# Nanobody replacements against a bacterial DUF2442 domain-containing protein

The target was a bacterial DUF2442 domain-containing protein.

Target sequence: MFYPRIKDVKPLKDYTLIVAFDNGQIKKYDMRPLIAMPPFDILKDPLLFSMARVEAGGYGISWSDELDLSEYELWEHGELIANADAPPEG

Starting nanobody, numbered sequentially along the chain: QLQLVESGGGLVQAGGSLRLSCTASGSTVLMGWFRQGPGKEREFVASILVGSGRTYYVDSVKGRFTISRDNAKNTLYLQMNSLKSEDTAVYYCAAIPPGSSGGYIHWGKGTRVTVSS

All structures and binding outcomes here were predicted by computer, and none was measured in an experiment.

## I96Y

In the starting design, which served as the first baseline, binder I96 lay against target P33 and M37. Replacing it with tyrosine was expected to hurt binding. The mutant could not be placed reliably on the target, so its contacts were unknown. A rigid aromatic ring may have been too bulky for the space beside these two residues.

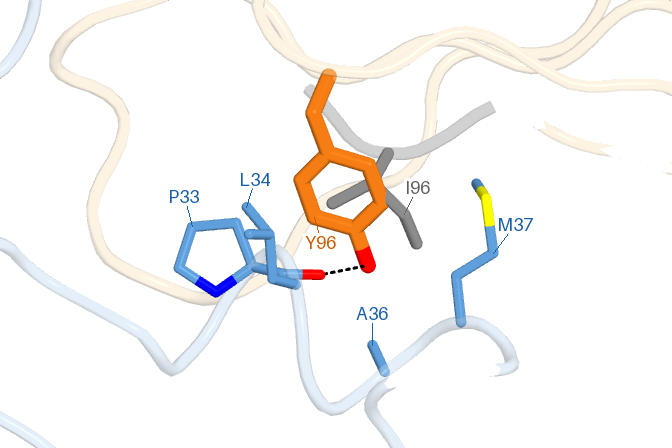
I96Y beside target P33, L34, A36 and M37, with the old side chain in gray, the new one in orange and target residues in blue. Dashes in these pictures mark polar contacts in a single prediction; some don't hold up in repeat predictions, and the text doesn't count them.

## S47D

Binder S47, which formed a hydrogen bond to the backbone of target P38, was changed to aspartate. The modelled interaction stayed about as strong, and the baseline kept its serine. D47 rested against target M37 in place of making that bond, while binder F34 lost contact with target P38. The gain and the losses may have roughly cancelled.

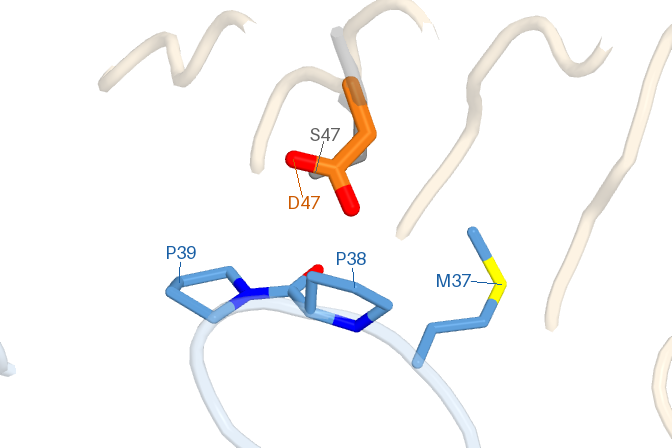
S47D with target M37, P38 and P39.

## I105A

Binder I105 covered target A36 and M37 before it was shortened to alanine. This replacement was predicted to destabilize the complex and was dropped. No dependable binding arrangement emerged. Alanine has three fewer carbons than isoleucine, so it probably could not cover the same nonpolar patch.

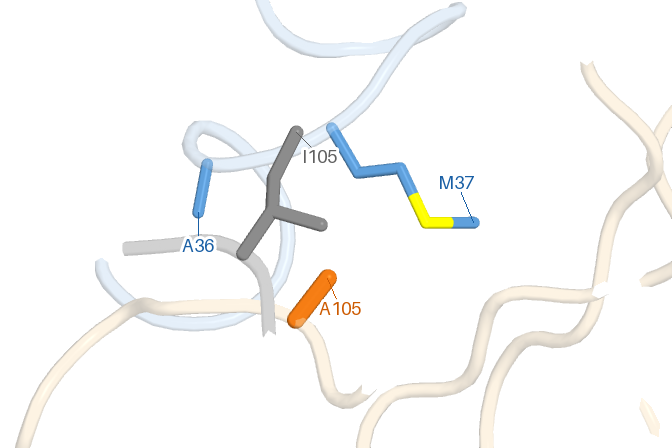
I105A next to target A36 and M37.

## I96Q

Glutamine replaced binder I96, the residue touching target P33 and M37. The mutant was expected to be a much stronger binder and became the baseline.

Q96 kept both contacts and added target A36. Elsewhere, binder V29 met target L34, while binder F34 lost target M37 and binder I105 lost target A36. Glutamine is longer than isoleucine and unbranched near the backbone, which may have let it lie along the target helix with its polar tip still accessible to water.

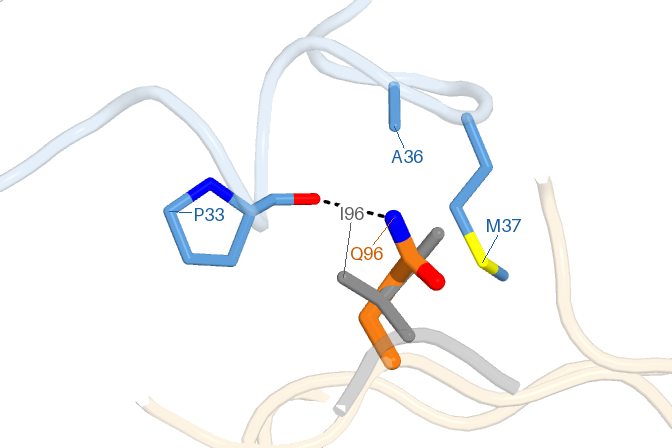
I96Q with target P33, A36 and M37.

## M31W

Binder M31, which only grazed target M37, was exchanged for tryptophan. The modelled interaction got much weaker, so methionine stayed. The mutant's position on the target was uncertain. Because M31 contributed so little direct contact, the large indole may instead have disturbed the nanobody's own packing and the loop carrying its neighbor L30.

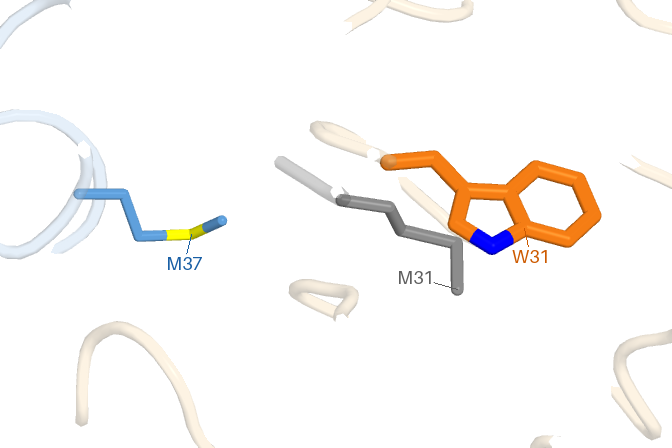
M31W near target M37.

## S52V

This mutant put valine in place of binder S52, which sat against target Y72. The replacement was computed to be strongly unfavorable and was not kept. There was no trustworthy model of the new contacts. Valine removes a hydroxyl and adds a branch close to the backbone, either of which could have upset the shape of this loop.

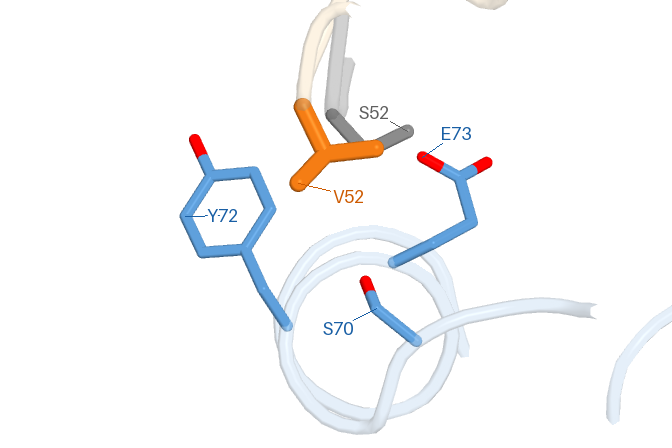
S52V beside target S70, Y72 and E73.

## S100I

Binder S100 had only marginal contact with target R32 and P33. Changing it to isoleucine was expected to hurt binding greatly, and serine was retained.

I100 merely brushed target R32, while binder F34 regained target M37 and binder I105 regained target A36. These contacts did not explain the large setback. One possibility was that a largely exposed loop position suited a small polar residue better than a greasy one.

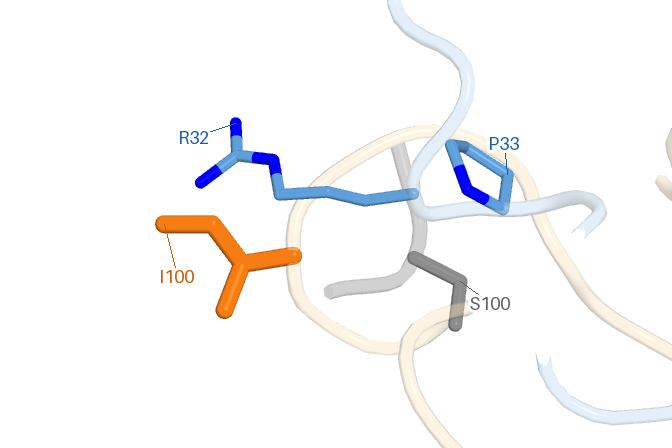
S100I near target R32 and P33.

## R54Y

Tyrosine took the place of binder R54, the salt-bridge partner of target D68. This was predicted to destabilize the complex severely, leaving the baseline unchanged. The mutant had no well-defined binding mode. A neutral ring cannot supply the positive charge that paired with the aspartate, so loss of the salt bridge was the likely cause.

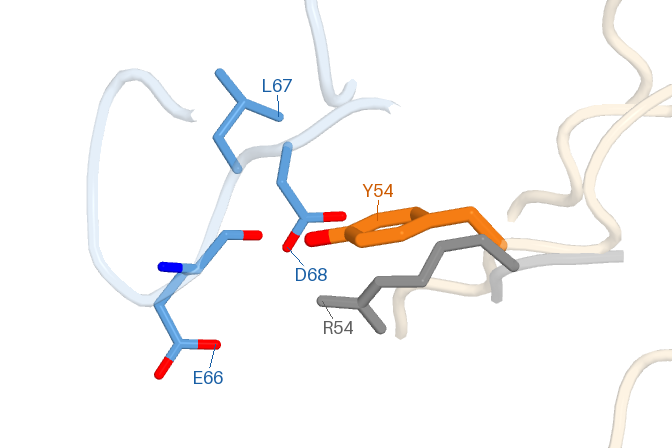
R54Y laid onto the baseline's pose, with target E66, L67 and D68.

## Y56M

In the baseline, binder Y56 lay against target P39 and F40 and formed a hydrogen bond to the backbone of target D68. With methionine there, the mutant was expected to be a far weaker binder and was set aside. Its contacts could not be assigned with confidence. Methionine is hydrophobic, but it lacks the flat ring and the hydroxyl that probably suited this site.

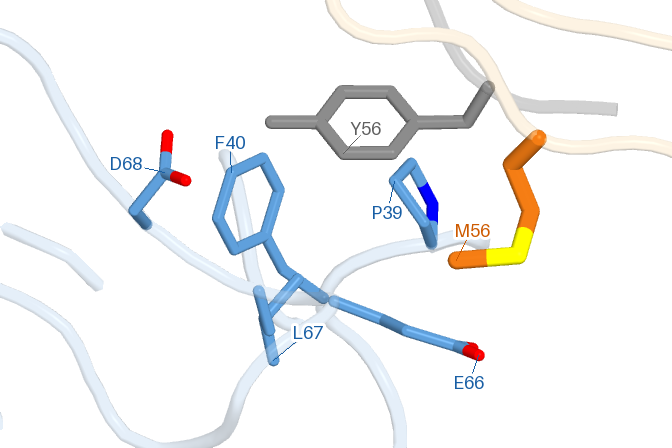
Y56M with target P39, F40, E66, L67 and D68.

## G51A

Binder G51, at the fringe of target Y72, E73 and H77, was replaced by alanine. The added methyl group was computed to be highly unfavorable, and glycine remained.

A51 made fuller contact with target Y72 and H77, and binder F34 and I105 recovered target M37 and A36, respectively. However, binder V29 lost target L34 and binder Q96 lost target A36. The methyl may have shifted the nanobody on the target, or strained a turn that needed glycine's backbone freedom.

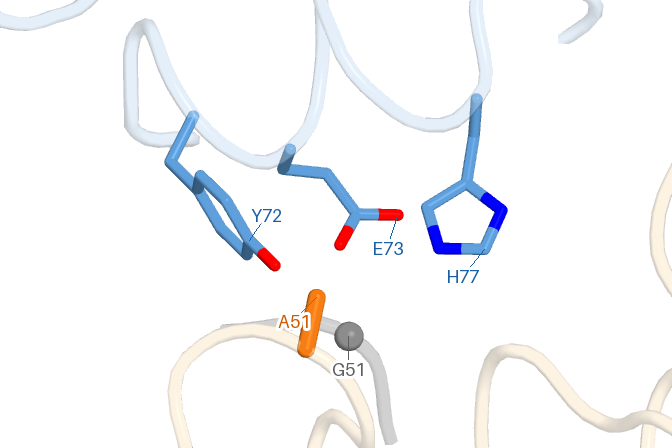
G51A beside target Y72, E73 and H77.

## A95V

Valine was substituted for binder A95, which scarcely reached target M37. The modelled interaction got weaker, and the replacement was not carried forward.

V95 still made little contact with target M37. Binder F34 gained target M37, binder Q96 gained target L34, and binder L49 traded target F40 for E73. The effect therefore seemed indirect, perhaps arising from extra bulk that repositioned nearby side chains.

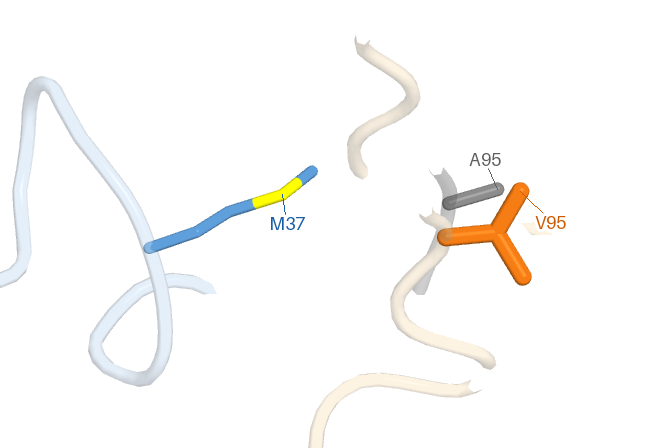
A95V near target M37.

## Y56L

Leucine replaced binder Y56, which contacted target P39 and F40 and hydrogen-bonded to the backbone of target D68. The change was predicted to destabilize the complex greatly, so tyrosine stayed. As with methionine, no reliable bound structure resulted. Together, the two mutants suggested that hydrophobicity alone was insufficient here, although they did not separate the role of the ring from that of the hydroxyl.

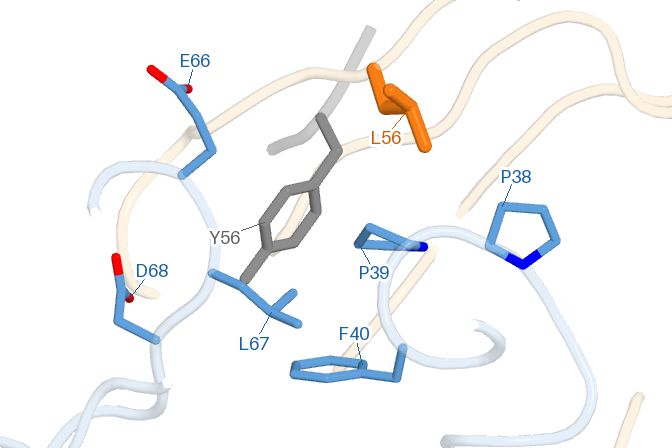
Y56L with target P38, P39, F40, E66, L67 and D68.

## S47K

Binder S47, only lightly in touch with target P38 and P39 in this baseline, was changed to lysine. This was expected to hurt binding badly and was discarded. Where the mutant would sit was unclear. Since the shorter aspartate had been tolerated in the starting design, lysine's length or positive charge may have been the problem beside the target's prolines.

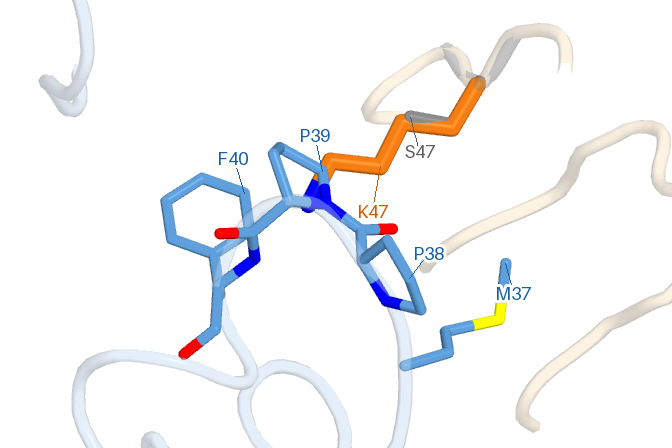
S47K laid onto the baseline's pose, with target M37, P38, P39 and F40.

## A94Y

The methyl group of binder A94 met target M37. A tyrosine at this position made the modelled interaction far weaker, and the baseline kept alanine. The prediction did not settle on a credible complex. Several binder residues already surrounded target M37, so there was probably no room for a large ring.

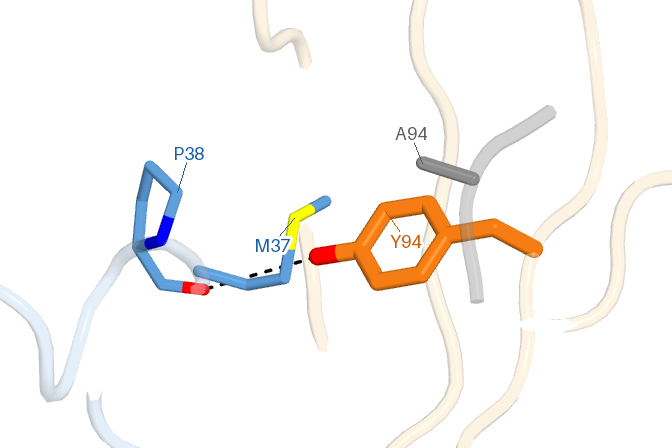
A94Y next to target M37 and P38.

## Q96L

Binder Q96, which spanned target P33, A36 and M37, was replaced with leucine. The result was expected to be a much weaker binder, so glutamine was retained.

L96 touched target L34 and M37 and gave up P33 and A36. Binder V29 lost target L34, while binder F34 and I105 returned to target M37 and A36, respectively. Isoleucine, tyrosine and leucine had all fared worse than glutamine, suggesting that this site preferred a slender, flexible chain with a polar end to hydrophobic bulk.

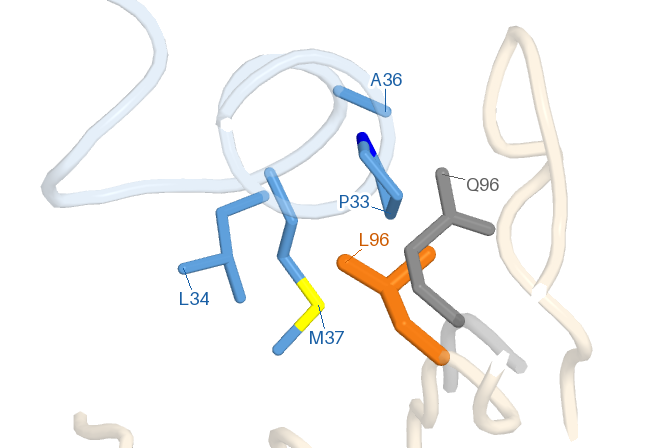
Q96L with target P33, L34, A36 and M37.

## G102Y

Binder G102, which skimmed target R32 and A36, was changed to tyrosine. The replacement was predicted to stabilize the complex, and it joined I96Q in the baseline.

Y102 lay against target Y15, R32, I35, A36 and K44, and the backbone of binder G99 gained a hydrogen bond to target R32. Binder F34 and I105 regained target M37 and A36, respectively, although binder V29 lost target L34 and binder Q96 lost target M37. The ring probably helped by covering a surface that glycine could not reach, where nonpolar groups and long charged side chains suit a partly polar aromatic.

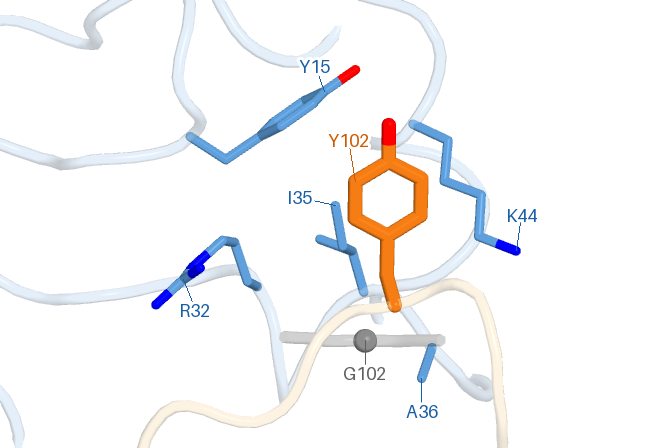
G102Y among target Y15, R32, I35, A36 and K44.

## S100W

Tryptophan replaced binder S100, which still made only glancing contact with target R32 and P33. This was computed to be unfavorable and was not adopted.

W100 hardly touched target R32. Binder Q96 gained target M37 and a hydrogen bond to the backbone of target P33, but lost target A36. Hydrogen bonds from binder S47 to the target P38 backbone and from the binder G99 backbone to target R32 also disappeared. Like isoleucine, tryptophan may have disturbed the loop without finding a surface to cover.

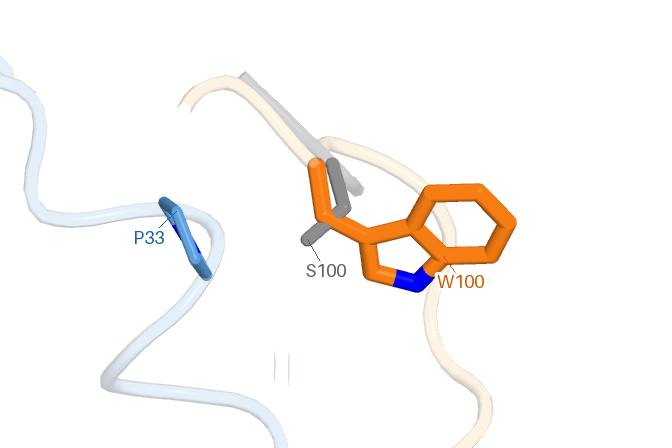
S100W near target P33.

## S52F

Binder S52 touched target Y72, and in this baseline its backbone also hydrogen-bonded to target E73. Replacing it with phenylalanine weakened the modelled interaction, so serine stayed. F52 kept the contact with target Y72 but lost the hydrogen bond. Taken with the valine mutant, this suggested that larger nonpolar residues interfered with the loop's fit against the target helix.

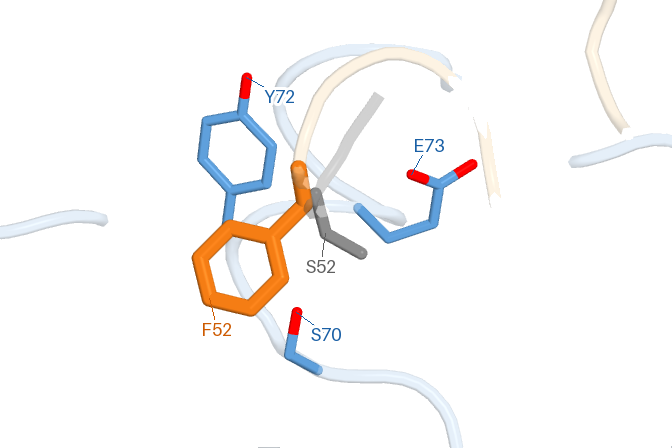
S52F beside target S70, Y72 and E73.

## L30M

Binder L30, nestled against target L34 and M37, was exchanged for methionine. The replacement was expected to help binding and entered the baseline.

M30 preserved both contacts and also reached target F40, while binder L49 gained contact with target E73. Methionine's longer, unbranched chain probably extended farther into this hydrophobic patch than leucine could.

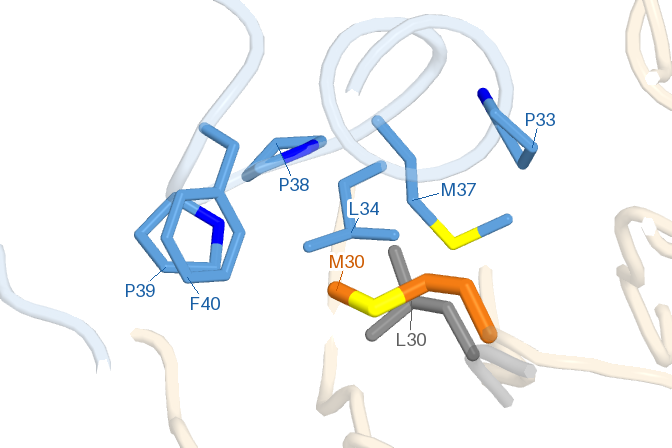
L30M with target P33, L34, M37, P38, P39 and F40.

## The design with L30M, I96Q and G102Y

The best design overall combined L30M, I96Q and G102Y. It was expected to be a much stronger binder than the starting nanobody, and its interface was predicted with confidence.

Final sequence: QLQLVESGGGLVQAGGSLRLSCTASGSTVMMGWFRQGPGKEREFVASILVGSGRTYYVDSVKGRFTISRDNAKNTLYLQMNSLKSEDTAVYYCAAQPPGSSYGYIHWGKGTRVTVSS

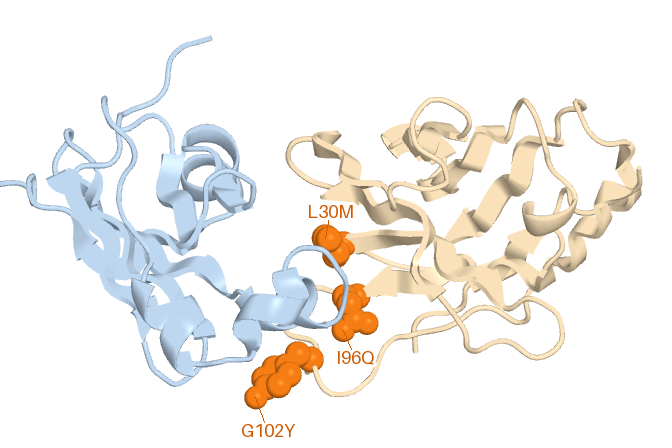
The whole final complex, with the target in pale blue, the binder in pale orange and the side chains that differ from the start as orange spheres.

## What the predictions favored

The predictions favored close coverage of the target stretch from R32 to F40. On the binder, this meant a flexible hydrophobic methionine at 30, a slender polar glutamine at 96 and a tyrosine at 102 that extended the interface to target Y15 and K44. Tyrosine at binder position 56 was preferred to methionine or leucine, and isoleucine at 105 to alanine. Binder F34 and F44 also touched this stretch but were never varied.

Along the target surface from D68 to E73, the models favored a positive charge at binder position 54, glycine at 51 and a small polar serine at 52.

They disfavored added bulk at binder positions 31, 51, 94 and 95, hydrophobic replacements at 52, 96 and 100, and lysine at 47, where aspartate had been tolerated. Extra contact alone did not ensure better predicted binding, as G51A showed. The favored replacements kept the old residue's target neighbors and reached additional ones along the same helix and loop.